The target is RadB, an archaeal protein involved in DNA repair and recombination. Its binding site comprises an exposed β-strand edge and the helices and loops around it.

Target sequence: MIPRLATDCKGVDELLAGGIEQGTVTLVYGEAGSGKTSLALQLSREAIKTSSDSVVLFVDTEGLSLERMEQIFGDVDQDRLLLIRPSSLDDLHQTLTKKLEQHDKISLIVVDTINAYVRLSYIKNKERSERQFLEMTSILQPLAEKGDFPVFLSAQVYEKDGEIGPYFGRSLMHLSKAIIHLEKDKAPSLRHARLKKHRSLPEEGVSDFLLTGNGLE

Starting minibinder, 65 residues: MRDLVSLNGGARYRELDPSADSPDGRPRIAFLVINLSALTREDIETLLRRASPVMRRLLERFLFP

Computed backbone of the complex, before any changes:
Amino acid sequence: MIPRLATDCKGVDELLAGGIEQGTVTLVYGEAGSGKTSLALQLSREAIKTSSDSVVLFVDTEGLSLERMEQIFGDVDQDRLLLIRPSSLDDLHQTLTKKLEQHDKISLIVVDTINAYVRLSYIKNKERSERQFLEMTSILQPLAEKGDFPVFLSAQVYEKDGEIGPYFGRSLMHLSKAIIHLEKDKAPSLRHARLKKHRSLPEEGVSDFLLTGNGLE
Amino acid sequence: MRDLVSLNGGARYRELDPSADSPDGRPRIAFLVINLSALTREDIETLLRRASPVMRRLLERFLFP
Repeated sequence: MIPRLATDCKGVDELLAGGIEQGTVTLVYGEAGSGKTSLALQLSREAIKTSSDSVVLFVDTEGLSLERMEQIFGDVDQDRLLLIRPSSLDDLHQTLTKKLEQHDKISLIVVDTINAYVRLSYIKNKERSERQFLEMTSILQPLAEKGDFPVFLSAQVYEKDGEIGPYFGRSLMHLSKAIIHLEKDKAPSLRHARLKKHRSLPEEGVSDFLLTGNGLE
Repeated sequence: MRDLVSLNGGARYRELDPSADSPDGRPRIAFLVINLSALTREDIETLLRRASPVMRRLLERFLFP
């Protein structure tokens, strides 16, 4: 069994047979309010709890509230989280293409979201945007494998041709070894996690969770 | 939530109270928010001085070519 990083959400951990896999890229997509950022924070908290000498790299394009971070982290030591906020596709590309090495002591990389800024950039220059996206994403799986840590990507969704999926979805789905779709329910705090792709688990498994002020429950 | 300390527009962090388990006796940084496009040399120097050894190593990857 491949080592896993638990989310500390029972439903999601059951869906994933213990959590997200070490050494792999996991993609989560869903609409705003579906729980993507809270899940990323919860994974960050758990990575810090399970390691005494490592850093979580959190790449935030969504304007993460530091108050929200504190709510989810609680009394967990926050001084091992590096939060980087790129302000453009160029900044995001520059951030993700930095050479990282095993001795950098990373236990988790989060990108929330990987497809930020690409919509506007795509309108201005489609070919450049596609190249930058490929360049910044192609290094992620090798990085996860070499460093023996998970990489967690979140993605915004859009509707195209009657389908709902992440922007640049074909590339992201090829890149990622595991893919989860988060959906809102009509009930205010109820959410659904659906497993869309996994190397060893059945596709289309579903689990429920609550999205609260303390994270996913 | 404790007040954040702003650096010259490129980074924001929160200092924790010193604790007996701090390995070097310096206040730890609870949050480290970096806007890469806005960092100045002064920001970089402050971040590297105040970060823990583990955080400093990772910061250097992003702050230097």

Initially, binder Leu32 and Ile34 formed backbone hydrogen bonds with the target strand at Leu83 and Arg85. The binder's second helix covered a hydrophobic patch around target Val55, Leu82 and Ile106, while its N-terminal region met the target helix bearing Leu66 and Glu70. All structures and outcomes here were predicted computationally, and binding was never measured.

## Leu58 to Phe

Replacing binder Leu58 with Phe improved predicted binding. Both side chains reached from the second helix to target Val55, Leu82 and Ile106, so the larger ring probably filled the same patch more completely. This mutant became the working design.

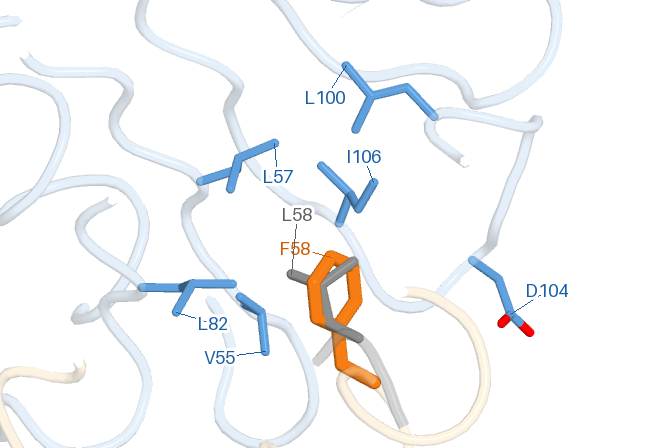
Leu58 to Phe, with the old side chain gray, the new one orange, and target residues including Val55, Leu82 and Ile106 blue. Each close-up shows one of several predicted models, with close polar atoms joined by dashes; the text goes by what most predictions agree on, which may be fewer bonds.

## Thr46 to Ile

Changing binder Thr46 to Ile left predicted binding unchanged. Neither residue engaged the target consistently from this first-helix position, and Thr stayed.

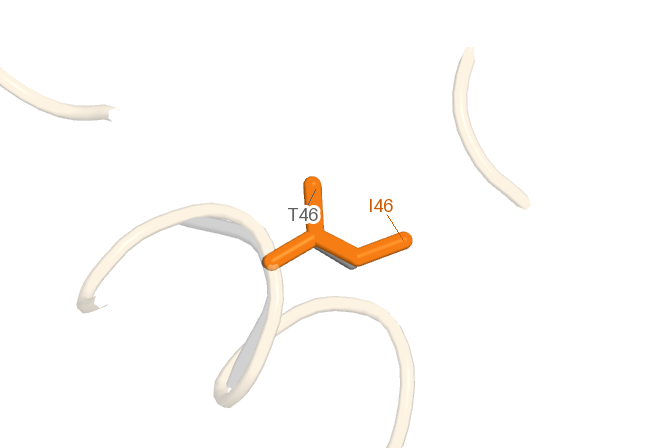
Thr46 to Ile, with no target residue near enough to show.

## Leu59 to Ala and Phe62 to Asn

Together, binder Leu59 to Ala and Phe62 to Asn were predicted to be severely damaging and were dropped. Both helix positions lost target Leu82, and Asn62 also left target Ile84, only grazing Lys99, Gln102 and His103. Reduced hydrophobic coverage was the likely cause, though neither replacement was tested alone.

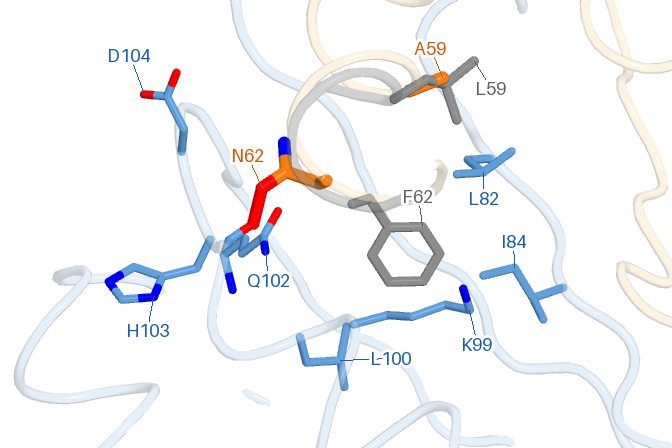
Leu59 to Ala and Phe62 to Asn near target Leu82, Ile84 and Lys99.

## Pro65 to Asn

Binder Pro65 to Asn was predicted to be tolerated but was not kept. This C-terminal residue formed no lasting target contact in either form.

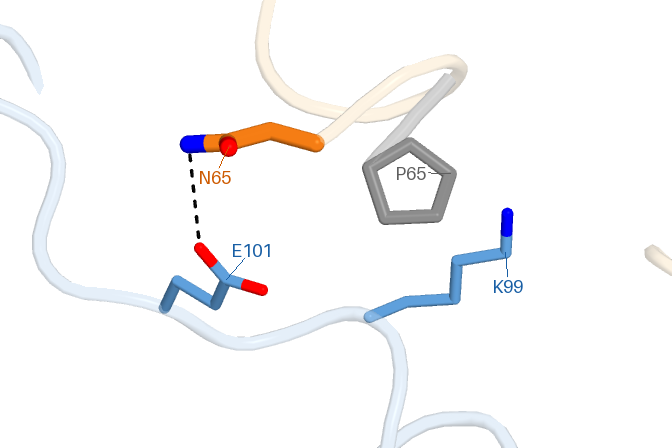
Pro65 to Asn near target Lys99 and Glu101.

## Val33 to Ile and Val54 to Thr

The mutant combining binder Val33 to Ile and Val54 to Thr scored level with the working design and was set aside. On the pairing strand, Ile33 added target Leu66 to its contacts with Leu83 and Arg85. In the helix, Thr54 kept valine's polar target neighbours, Asp53, Ser54 and Arg80.

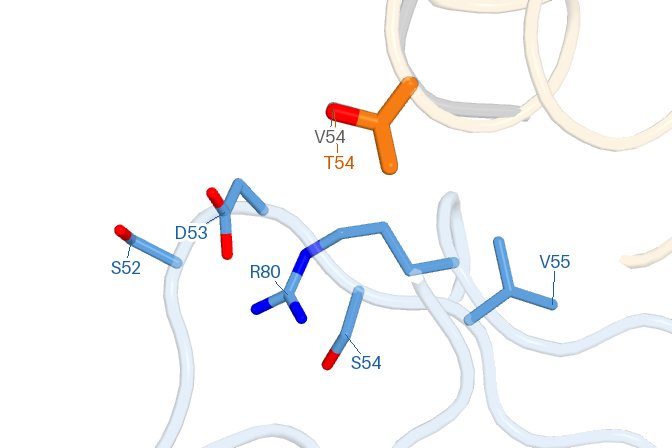
Val54 to Thr beside target Asp53, Ser54 and Arg80.

## Phe62 to Met

With binder Phe62 changed to Met, predicted binding was unchanged. The flexible, nonpolar chain retained target Leu82 and Lys99 but lost Ile84, while binder Phe58 gained target Leu57. The working design kept Phe62.

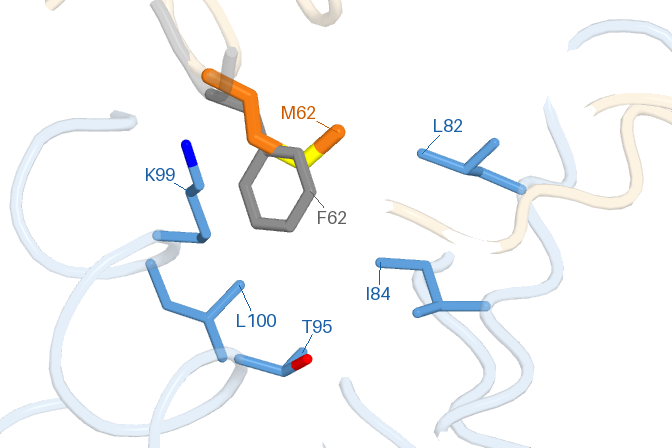
Phe62 to Met among target Leu82, Ile84 and Lys99.

## Ile34 to Met

Binder Ile34 to Met was predicted to be tolerated and was not adopted. Met preserved the backbone bonds to target Leu83 and Arg85 and the packing against Leu82. Reaching target Ile84 as well brought no evident benefit.

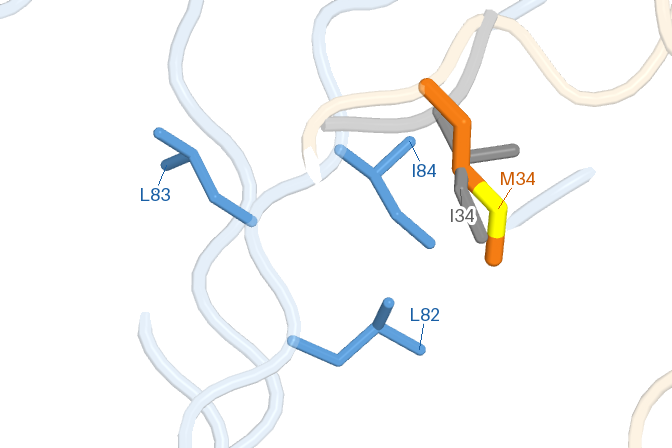
Ile34 to Met alongside target Leu82, Leu83 and Ile84.

## Ser37 to Ala and Phe58 to Tyr

Binder Ser37 to Ala with Phe58 to Tyr scored far below the working design and was discarded. Loop residue 37 had only brushed target Ser87 and Asp91, and still brushed the latter. Tyr58 kept target Val55, Leu82 and Ile106, so contacts did not explain the drop. Burying a hydroxyl there may have been costly, but losing the serine could also have mattered.

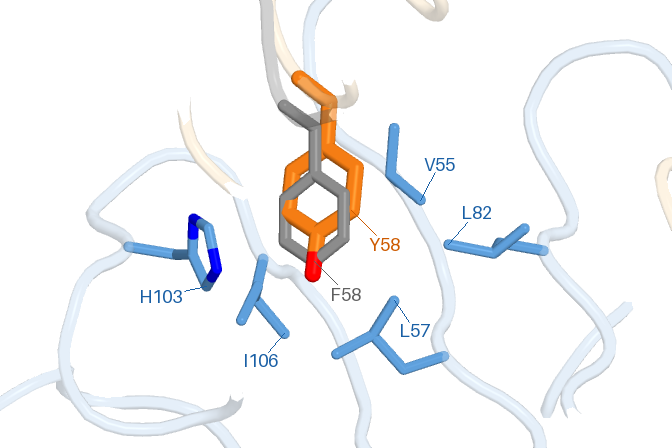
Phe58 to Tyr against target Val55, Leu82 and Ile106.

## Phe31 to Thr

Replacing binder Phe31 with Thr made no appreciable difference to predicted binding, and Phe remained. The ring had reached from a loop to target Met69, Glu70 and Gln78. Thr touched target Leu66 and Met69 and hydrogen-bonded to Gln78, perhaps offsetting its smaller surface.

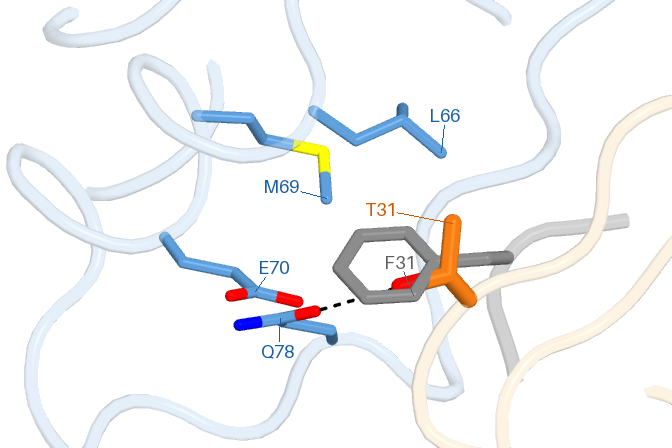
Phe31 to Thr near target Leu66, Met69, Glu70 and Gln78.

## Met55 to His

Binder Met55 to His reduced predicted binding and was rejected. Met had extended from the second helix across target Val55, Arg80, Leu81 and Leu82. His instead lay against target Asp79 and hydrogen-bonded to its backbone, apparently a poor exchange for that packing.

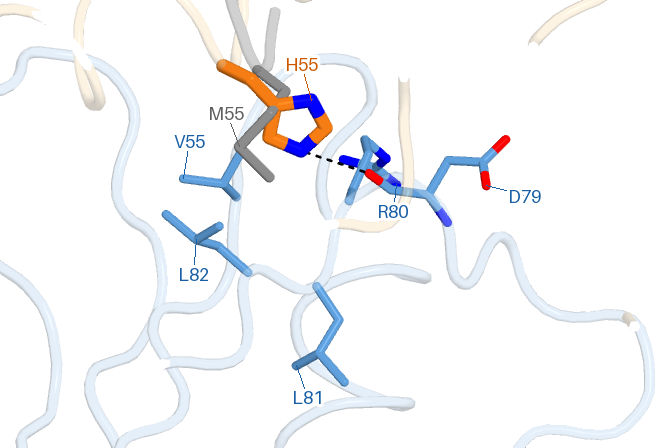
Met55 to His with target Val55, Asp79, Arg80 and Leu82.

## Ile34 to Glu and Val54 to Arg

Introducing binder Ile34 to Glu and Val54 to Arg was predicted to be damaging, and neither was kept. Glu34 formed a salt bridge with target Arg85 but lost the strand's backbone bonds at that position and the contact with target Leu82. Arg54 paired with target Asp53, Asp77 and Asp79, yet sat near positively charged Arg80. Disrupted strand pairing, repulsion or both may have outweighed the salt bridges.

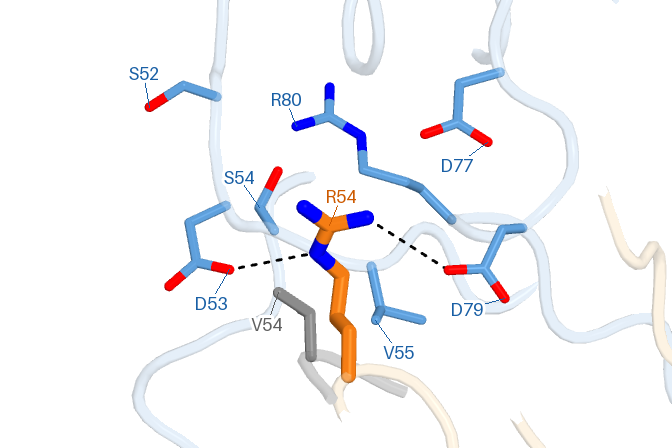
Val54 to Arg amid target Asp53, Asp77, Asp79 and Arg80.

## Phe31 to Thr and Asn35 to Trp

Binder Phe31 to Thr plus Asn35 to Trp scored on a par with the working design, which stood. Thr31 kept target Met69, lost Glu70 and formed hydrogen bonds with Gln78. Loop residue Trp35 rested on target Arg85, which Asn had only skimmed.

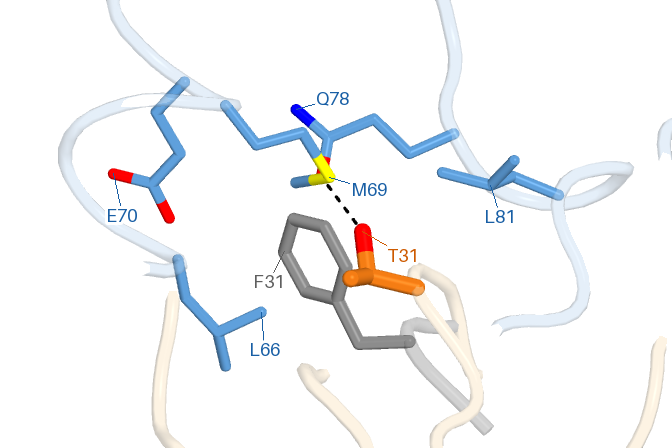
Phe31 to Thr beside target Met69, Gln78 and Leu81.

## Met1 to Ile and Phe31 to His

After binder Met1 to Ile and Phe31 to His, predicted binding was unchanged, and neither was retained. Ile1 touched target Glu70 as Met had. His31 preserved phenylalanine's contacts, adding target Leu66 and a hydrogen bond to Gln78.

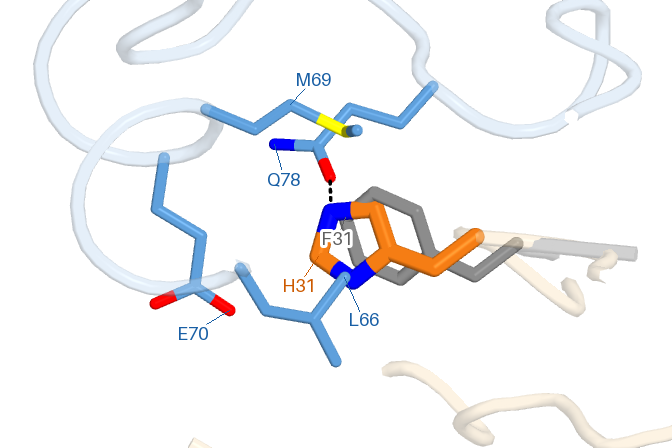
Phe31 to His near target Leu66, Met69, Glu70 and Gln78.

## Ala30 to Ser and Phe62 to Ala

Binder Ala30 to Ser and Phe62 to Ala were predicted to be tolerated together but were not carried forward. Strand residue 30 traded packing against target Gln78 for a backbone bond with Asp79. Ala62 gave up target Leu82, Ile84 and Lys99 for His103, suggesting that the ring was dispensable here.

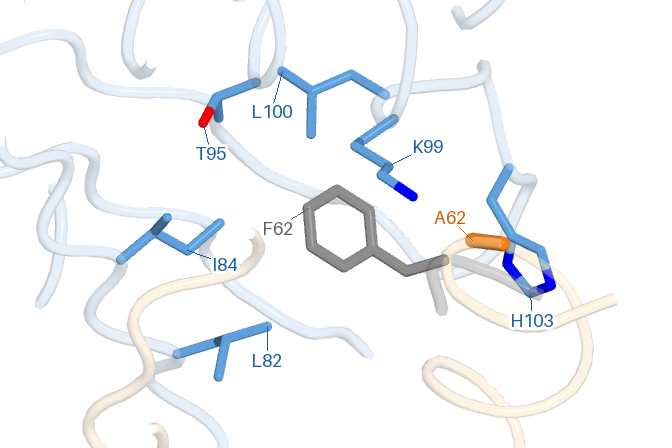
Phe62 to Ala with target Leu82, Ile84, Lys99 and His103.

## Leu4 to Tyr and Phe64 to Leu

Binder Leu4 to Tyr with Phe64 to Leu scored above the working design and took its place. On the first strand, Tyr4 kept target Leu66 and added a hydrogen bond to Glu70. Loop position 64 had no persistent target contact before or after, making Tyr4 the likelier contributor, although it was not isolated. Binder Phe62 also shifted from target Lys99 to Lys98.

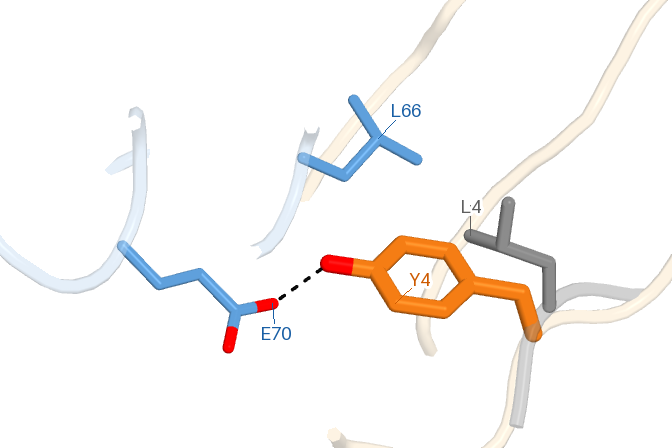
Leu4 to Tyr beside target Leu66 and Glu70.

## Val54 to Asn

Changing binder Val54 to Asn left predicted binding about the same, so Val stayed. Asn retained target Asp53 but lost Ser54 and Arg80, suggesting that those contacts contributed little.

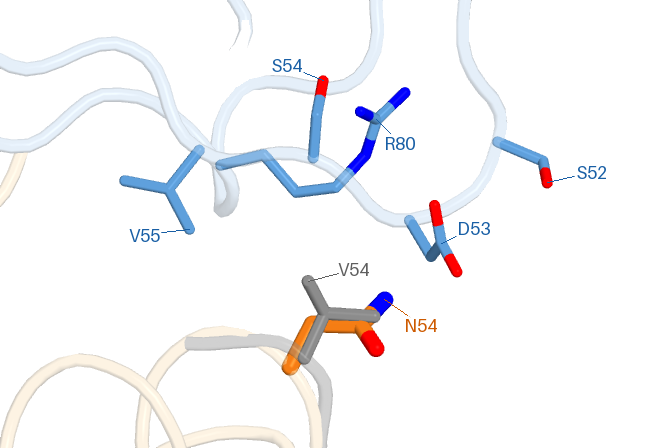
Val54 to Asn near target Asp53, Ser54 and Arg80.

## Ile34 to Val and Leu36 to Tyr

Combining binder Ile34 to Val and Leu36 to Tyr reduced predicted binding, and both were dropped. Val34 maintained its backbone bonds but exchanged target Leu82 for Ile84. In the adjoining loop, Tyr36 left target Ile84 and Thr95 for Gln94 and a hydrogen bond to Lys98. Either replacement could have loosened the nonpolar packing.

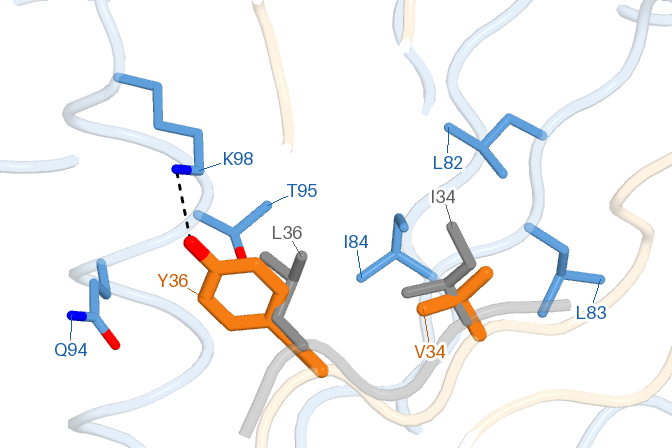
Ile34 to Val and Leu36 to Tyr near target Leu82, Ile84, Gln94 and Lys98.

## Phe62 to Met, revisited

Binder Phe62 to Met, now alongside Tyr4 and Leu64, was predicted to be advantageous and was adopted. Met kept target Leu82 and Ile84 and exchanged Lys98 and Leu100 for Lys99. The earlier, neutral Met62 mutant had lost target Ile84, so the flexible chain may have fitted better in this background.

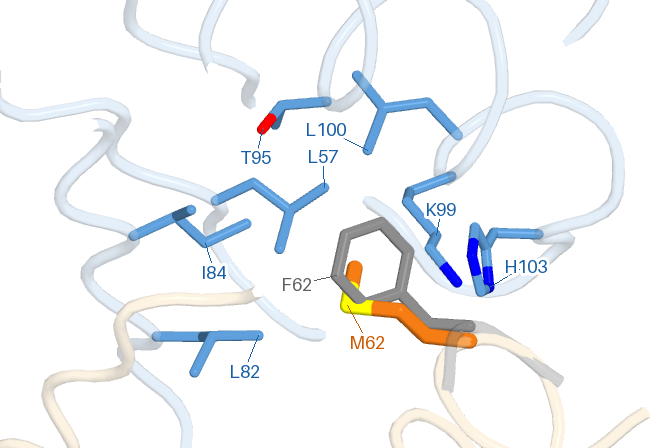
Phe62 to Met against target Leu82, Ile84 and Lys99.

## What the predictions favor

The best design carried Leu4 to Tyr, Leu58 to Phe, Phe62 to Met and Phe64 to Leu. It scored far above the start, and its interface was predicted with confidence.

Final sequence: MRDYVSLNGGARYRELDPSADSPDGRPRIAFLVINLSALTREDIETLLRRASPVMRRFLERMLLP

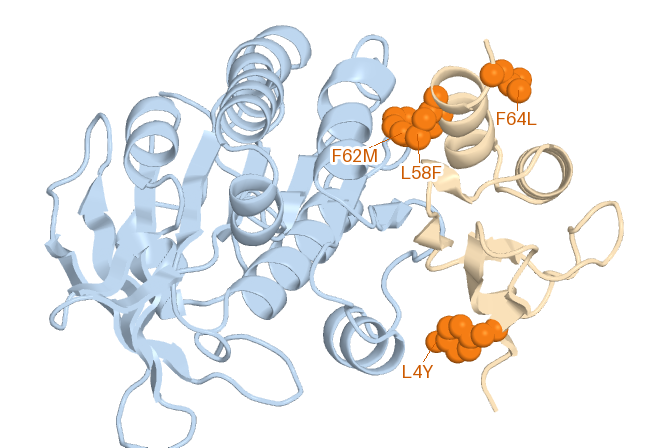
The final complex, with the target pale blue, the binder pale orange and the replaced side chains as orange spheres.

The predictions favor a binder strand paired through positions 32 and 34 with target Leu83 and Arg85, supported by nonpolar packing around target Leu82 and Ile84. On the binder, that means Ile or Met at 34, with Leu retained at 32 and 36. In its second helix, they favor Met55, Phe58 and Leu59 over the hydrophobic patch, plus Met62 in a suitable background. Binder Tyr4 appears to suit the mixed surface of target Leu66 and Glu70.

Binder positions 31 and 54 accepted neutral polar residues, whereas His at 55 is best avoided. Binder Glu34 with Arg54, Val34 with Tyr36, Ala37 with Tyr58, and Ala59 with Asn62 were disfavored as pairs, leaving individual blame uncertain. Overall, the predictions favor adding polar contacts only where strand pairing and the central hydrophobic packing stay intact.